# Antibody Variants Against a Bacterial D-Alanyl Carrier Protein

An aspartate marks the site studied here, sitting in a loop just ahead of the serine that carries the cofactor of this bacterial D-alanyl carrier protein. Around it, acidic side chains mingle with leucines, an isoleucine and several glycines. The binder is an antibody Fv. All structures and effects on binding described here are inferred by computation, not observed.

Target sequence: MENTVLEILEDICGTDEFKEDLDINLFDAGLLDSLGSIEILLELEERLGIKLQPTELERSDIETPNNLIAFLKKKGF

Starting antibody: VH: QVQLVQSGAEVKKPGSSVKVSCKTSGGSSDRRFINWVRQAPGQGPEWMGRVYPFLGITNYAQKFQGRITITADKSTSTAYMELSSLTSEDTAIYYCARAAGRSARSTLDYWGQGTLVTVSS VL: QSVLTQPPSASGTPGQRVTISCSGSSSNIGSSIVNWYQHLPGTAPKLLMSSNRNRISGVPARFSGSKSGTSASLAISGLRSEDEADYYCASYDSSLEAWVFGGGTKLTVL

Modelled complex:
Amino acid sequence: MENTVLEILEDICGTDEFKEDLDINLFDAGLLDSLGSIEILLELEERLGIKLQPTELERSDIETPNNLIAFLKKKGF
Amino acid sequence: QVQLVQSGAEVKKPGSSVKVSCKTSGGSSDRRFINWVRQAPGQGPEWMGRVYPFLGITNYAQKFQGRITITADKSTSTAYMELSSLTSEDTAIYYCARAAGRSARSTLDYWGQGTLVTVSS
Amino acid sequence: QSVLTQPPSASGTPGQRVTISCSGSSSNIGSSIVNWYQHLPGTAPKLLMSSNRNRISGVPARFSGSKSGTSASLAISGLRSEDEADYYCASYDSSLEAWVFGGGTKLTVL
Repeated sequence: MENTVLEILEDICGTDEFKEDLDINLFDAGLLDSLGSIEILLELEERLGIKLQPTELERSDIETPNNLIAFLKKKGF
Repeated sequence: QVQLVQSGAEVKKPGSSVKVSCKTSGGSSDRRFINWVRQAPGQGPEWMGRVYPFLGITNYAQKFQGRITITADKSTSTAYMELSSLTSEDTAIYYCARAAGRSARSTLDYWGQGTLVTVSS
Repeated sequence: QSVLTQPPSASGTPGQRVTISCSGSSSNIGSSIVNWYQHLPGTAPKLLMSSNRNRISGVPARFSGSKSGTSASLAISGLRSEDEADYYCASYDSSLEAWVFGGGTKLTVL
């Protein structure tokens, strides 16, 4: 699961540089915006079968790779 | 192996329009912003606008608002930039460039070879 | 005038280290990433560095990038004749909601 989430983030952000620091804030670094956030949710459904509505997440849940992984683990994934 | 291939050079008269094409080969750009950037002689590059082909979302630099139209044809993997009401100040090399990710702010990783547009009376 | 400021030229001899500076503002370099491009006239610009210092696959290790505050730098060590090119910095400007560029630096290898 974690490796697939990192692959999704690489595809959405267009870089793998965050793999050197999984606590980097993707919004502050200019790697993610609102469209990219929606695309993350679509890829989670397509690649992992994880269905999340945008209202089930806050920006802080997706702003770092570690936060997203932790959020998904808390949801039982 | 992704390449952006642009249409050929054009010579235009003042007051006319030009439409430059940008075709993606070796991959897909449907879910990538295609950006247009020009560079006039002796000047740095200037961002003109972008399109997200999958949703048809466009954004234009304020300087070009009203004279620029950027479109995409997903069936041919081709984006187009049309600039109207040309003046000699529009003489430049016009580039298309693809965003590496699915954000408007994603790095522009692949660029076309450029299209020289010359506007002369 | 380019939004980002670069020296118009730089030079070095083979084997030397050269640096190319790029100066911006809080609305671009200060709050967003910096990318570097190598450009040979008649060809497509080539992305060298993304996200300040991430070297693109296939780019020699002698290219490195850094960012501090509202400024960025591209360094080329072990200079070679094939490094002779135009170099551009770029960043996303949040106030303009646009990509902004430097005016370019023509690197000459003597």

Numbering runs sequentially along each chain rather than following an antibody scheme. At the outset, heavy-chain R102 in CDR-H3 forms salt bridges with target E39 and E43, heavy-chain F33 and Y52 rest against target L35, and CDR-L2 meets target E17. Each design is compared with the current lead, initially this antibody.

## 1. Light-chain S31K and S51G

Together, light-chain S31K and S51G are predicted to be neutral, so the lead is unchanged. In CDR-L1, the lysine only grazes target D28, A29 and G30. In CDR-L2, glycine gives up the serine's hydrogen bond to target E17. Meanwhile CDR-H3 gains contacts with target I12, C13 and G30, which may offset that loss.

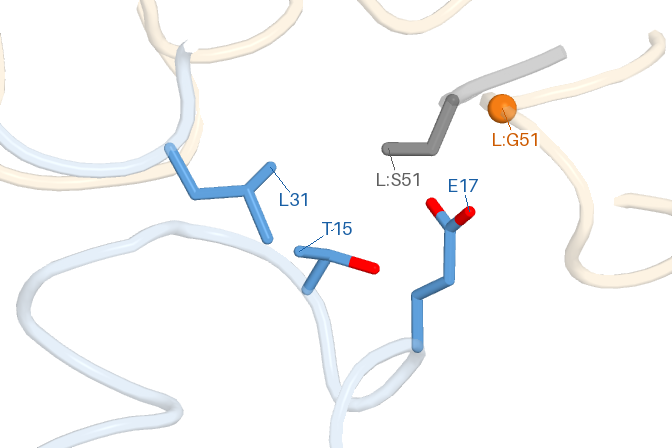
Light-chain S51G near target T15, E17 and L31, with the old side chain in gray, the new in orange and target residues in blue. Each close-up shows one of several predicted models, with close polar atoms joined by dashes; some don't hold up in repeat predictions, and the text doesn't count them.

## 2. Heavy-chain S106Y

Heavy-chain S106Y ranks lower and is set aside. The CDR-H3 serine lies in light contact with target I12 and C13, whereas the tyrosine variant cannot be placed reliably. There may be too little room for an aromatic ring.

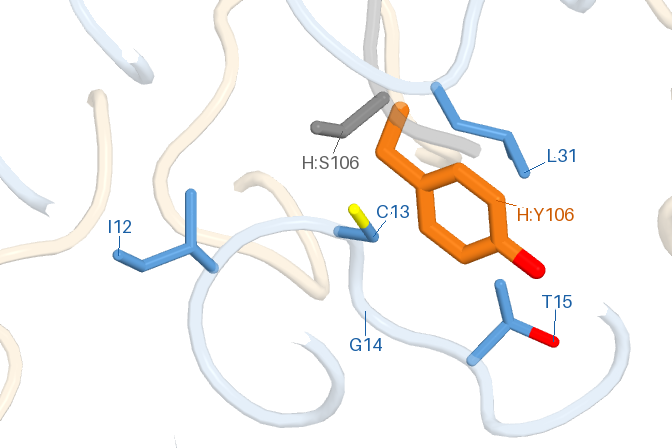
Heavy-chain S106Y beside target I12, C13, G14, T15 and L31.

## 3. Heavy-chain S106P and light-chain S51I

The pairing of heavy-chain S106P with light-chain S51I is expected to reduce affinity and is dropped. Its binding geometry is uncertain. Proline could constrain the CDR-H3 backbone beside target I12 and C13, and isoleucine cannot supply the hydrogen bond to target E17, but their effects cannot be separated.

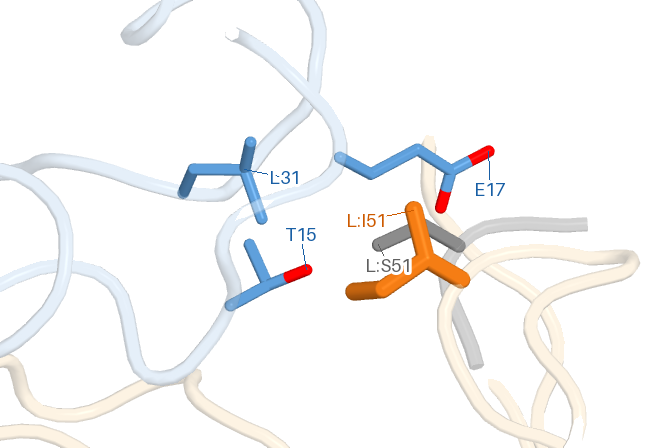
Light-chain S51I with target T15, E17 and L31.

## 4. Heavy-chain R31K

With heavy-chain R31K, the design ranks about level with the current lead, which stays. The CDR-H1 arginine forms a salt bridge with target E39, while lysine only brushes that glutamate. This particular bridge appears to contribute little.

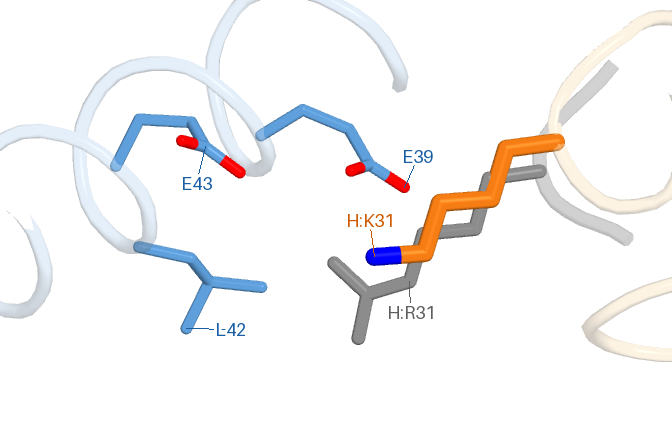
Heavy-chain R31K near target E39, L42 and E43.

## 5. Heavy-chain G101R

Heavy-chain G101R is predicted to be strongly deleterious and is discarded. The CDR-H3 glycine skims the target from D11 to G14, where a helix gives way to a loop. Arginine yields no dependable model of the complex. Although its charge should suit an acidic surface, its bulk may prevent this close approach.

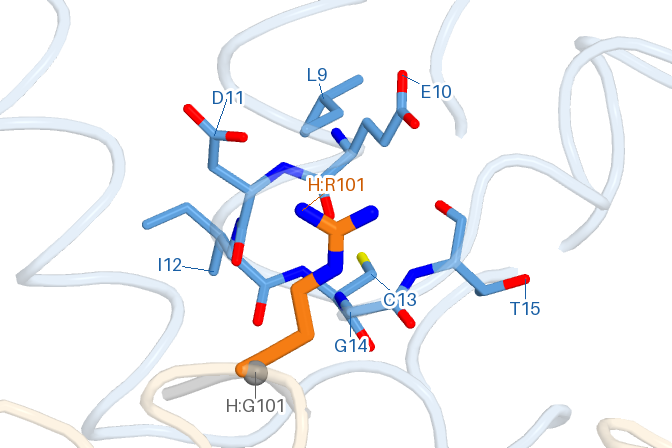
Heavy-chain G101R laid onto the earlier design's pose, beside target residues L9 to T15.

## 6. Heavy-chain G101D

Heavy-chain G101D ranks far lower, leaving the lead in place. Again the glycine's close approach to target D11 through G14 gives way to an unresolved pose. Since opposite charges both fare badly, limited space or a backbone conformation that favors glycine is a likelier explanation than charge alone.

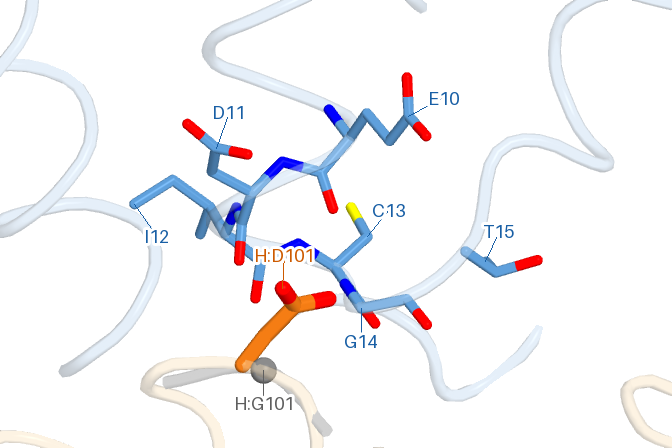
Heavy-chain G101D superimposed on the earlier design's pose, next to target residues E10 to T15.

## 7. Heavy-chain R31Y

Heavy-chain R31Y is expected to reduce affinity and is not retained. Tyrosine cannot form the salt bridge to target E39, and its placement is uncertain. Because lysine loses that bridge without penalty, the rigid ring is the more plausible difficulty.

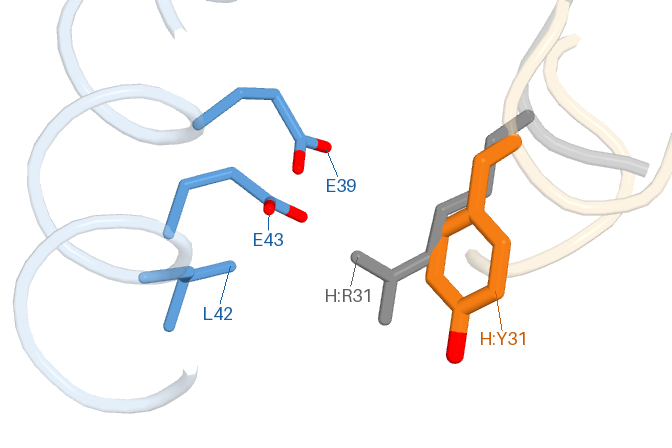
Heavy-chain R31Y with target E39, L42 and E43.

## 8. Heavy-chain R105I

Heavy-chain R105I ranks far higher and becomes the current lead. The CDR-H3 arginine makes only glancing contact with target G30 and D33, forming no salt bridge despite the nearby carboxylate. Isoleucine settles against both residues. A compact, branched hydrophobic group probably fits this loop better than a long, flexible cation, particularly where the target's glycine leaves the backbone accessible.

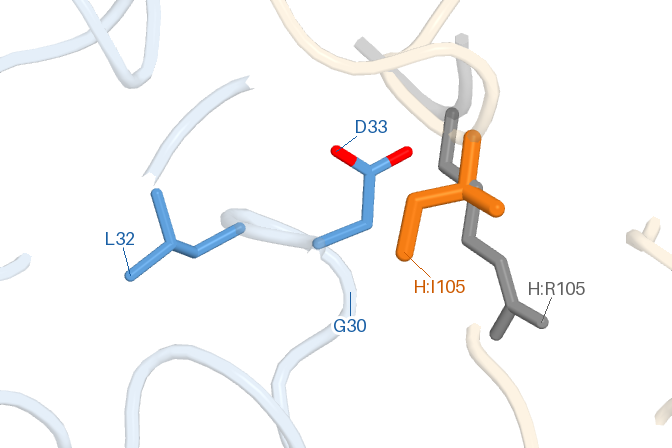
Heavy-chain R105I beside target G30, L32 and D33.

## 9. Heavy-chain R102V and S106D

Combining heavy-chain R102V and S106D is predicted to be strongly deleterious, and neither is kept. The arginine lies against target I12, E39 and E43, pairs with the glutamates and makes a backbone hydrogen bond to I12. The serine only grazes target C13. The variant has no trustworthy pose. Removing a cation and adding an anion both seem ill suited to this acidic site, though their shares are unknown.

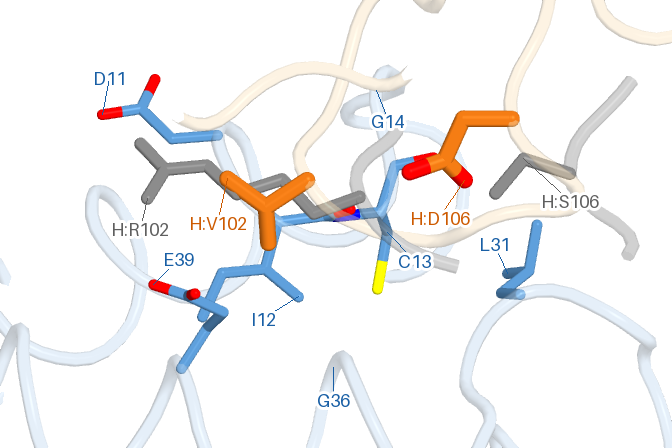
Heavy-chain R102V and S106D among target D11, I12, C13, G14, L31, G36 and E39.

## 10. Heavy-chain S103T and light-chain N54R

Heavy-chain S103T with light-chain N54R is expected to enhance affinity, and both replacements enter the lead. In CDR-H3, threonine trades the serine's hydrogen bonds to target D33 for broader packing across I12, L32 and D33, consistent with its extra methyl group. In CDR-L2, asparagine merely rests on target E17, whereas arginine adds salt bridges to D16 and E17 and a hydrogen bond to T15. Elsewhere, heavy-chain R31 reaches target E46, and heavy-chain I105 meets target L31. Either replacement, or both, could account for the gain.

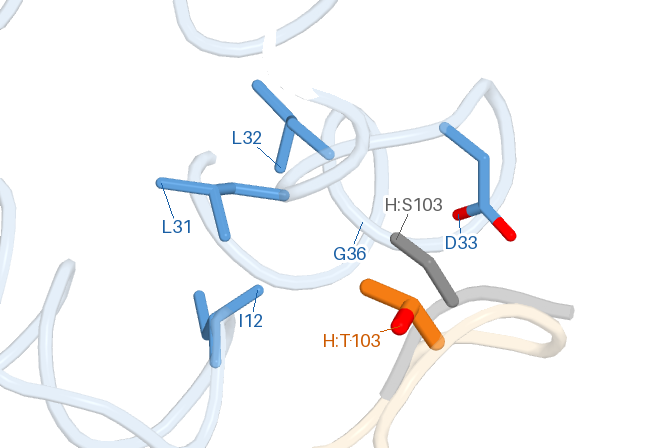
Heavy-chain S103T with target I12, L31, L32, D33 and G36.

## 11. Heavy-chain R102S and light-chain S31F

The design carrying heavy-chain R102S and light-chain S31F ranks far lower and is set aside. Serine preserves the backbone hydrogen bond to target I12 and packing on I12 and E39, but loses the salt bridges to E39 and E43. Heavy-chain Y52 also stops packing against E39. The phenylalanine only skirts target F27 and D28. Lost charge pairing is the likely cause, apparently outweighing relief from the nearby positive charge of target R47 and a new hydrogen bond from heavy-chain S106 to target C13, although the phenylalanine cannot be excluded.

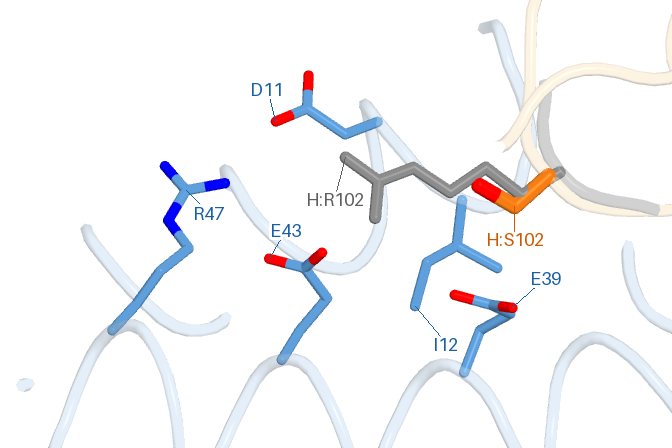
Heavy-chain R102S near target D11, I12, E39, E43 and R47.

## 12. Heavy-chain R31Q

Heavy-chain R31Q is predicted to be beneficial and is carried forward. The arginine by now forms salt bridges with target E39, E43 and E46, yet glutamine retains only a faint contact with E43. Its own contacts therefore do not explain the gain. Heavy-chain I57 newly packs against target L35, and heavy-chain R102 against target D11, so the benefit may come from a small resettling of the interface.

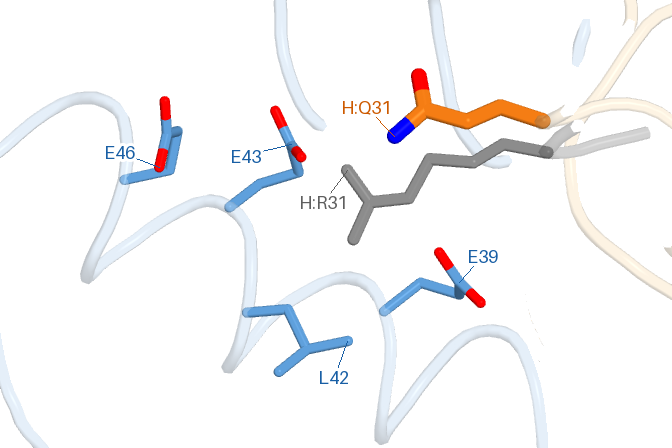
Heavy-chain R31Q beside target E39, L42, E43 and E46.

## 13. Heavy-chain G101H

Heavy-chain G101H is expected to reduce affinity sharply, and the current lead stands. Where glycine runs alongside target D11 through G14, histidine gives no credible pose. Like arginine and aspartate, it probably demands space or a backbone shape that this position cannot offer.

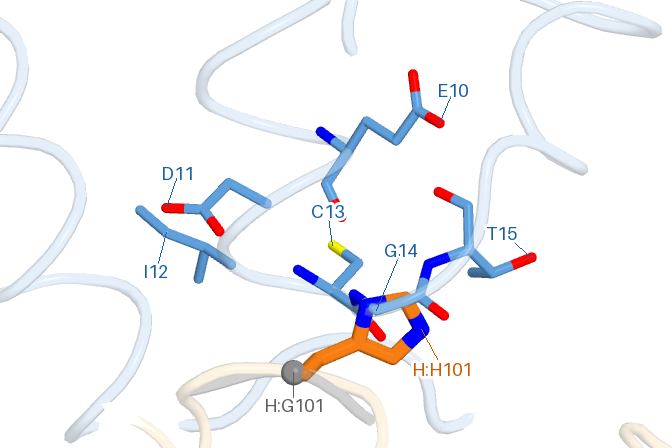
Heavy-chain G101H overlaid on the earlier design's pose, alongside target residues E10 to T15.

## 14. Heavy-chain R102K and T103A

Heavy-chain R102K and T103A together rank lower and are not adopted. Lysine keeps the salt bridges to target D11 and E43, but loses the one to E39 and sits near the like charge of R47. Alanine still touches target I12 but no longer covers L32 or D33. New hydrogen bonds from CDR-H3, largely involving backbone, evidently do not compensate. Arginine's broad guanidinium may span the acids better, but the lost threonine packing could matter as much.

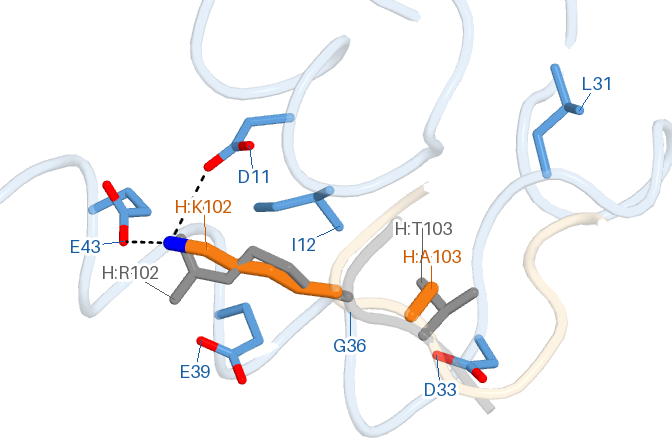
Heavy-chain R102K and T103A among target D11, I12, L31, D33, G36, E39 and E43.

## 15. Heavy-chain S106Y

Introduced into the current lead, heavy-chain S106Y is predicted to be strongly deleterious and is discarded. The serine still lightly touches target I12 and C13, and the tyrosine variant again cannot be positioned with confidence. The intervening replacements seem to have opened no room for the ring.

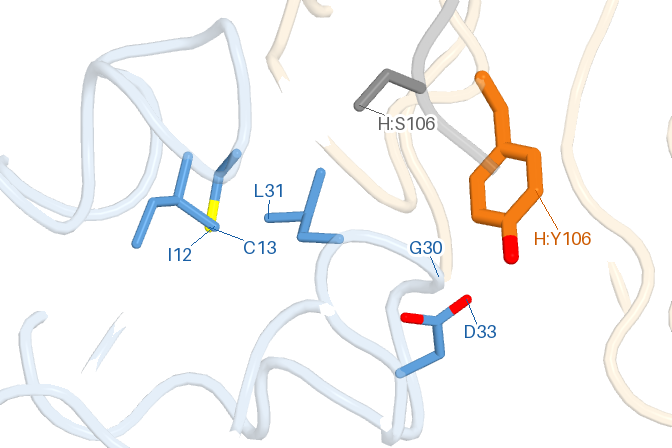
Heavy-chain S106Y with target I12, C13, G30, L31 and D33.

## The resulting antibody

Design 12 is the best overall, combining heavy-chain R31Q, S103T and R105I with light-chain N54R. It ranks far higher than the starting antibody, and its interface is predicted with confidence.

Final sequence: VH: QVQLVQSGAEVKKPGSSVKVSCKTSGGSSDQRFINWVRQAPGQGPEWMGRVYPFLGITNYAQKFQGRITITADKSTSTAYMELSSLTSEDTAIYYCARAAGRTAISTLDYWGQGTLVTVSS VL: QSVLTQPPSASGTPGQRVTISCSGSSSNIGSSIVNWYQHLPGTAPKLLMSSNRRRISGVPARFSGSKSGTSASLAISGLRSEDEADYYCASYDSSLEAWVFGGGTKLTVL

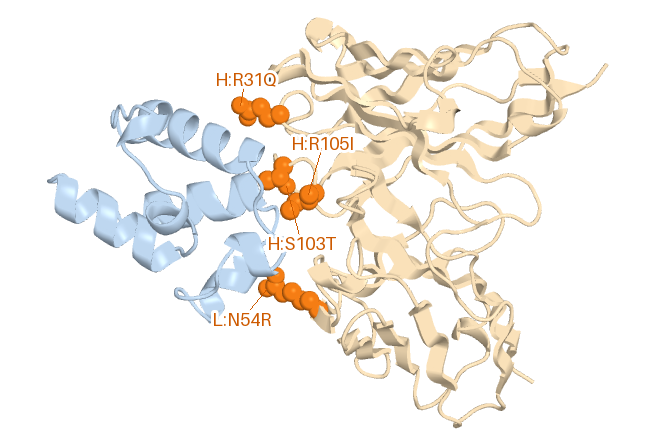
The whole final complex, with the target in pale blue, the binder in pale orange and the side chains that differ from the start as orange spheres.

## What the target asks of a binder

The predictions favor an interface centered on CDR-H3. Heavy-chain position 102 appears best served by arginine, which engages target D11, E39 and E43, although every replacement there accompanies another change. Isoleucine at heavy-chain 105, covering target G30, L32 and D33, gives the clearest single gain. Threonine at heavy-chain 103 and arginine at light-chain 54 are favored as a pair, the former packing near target I12 and L32 and the latter meeting T15, D16 and E17. Heavy-chain F33, Y52 and I57 provide hydrophobic cover for target L35, though none is varied here.

The predictions disfavor replacing the glycine at heavy-chain 101 or putting a bulky ring in place of the serine at heavy-chain 106, both close to target I12 and C13. Nor is positive charge useful everywhere on this acidic surface: heavy-chain 31 does better with neutral, flexible glutamine than with arginine, and worse with tyrosine. The favored binder places cations selectively, lays compact side chains against the loop bearing target D33, and stays small where the two backbones approach.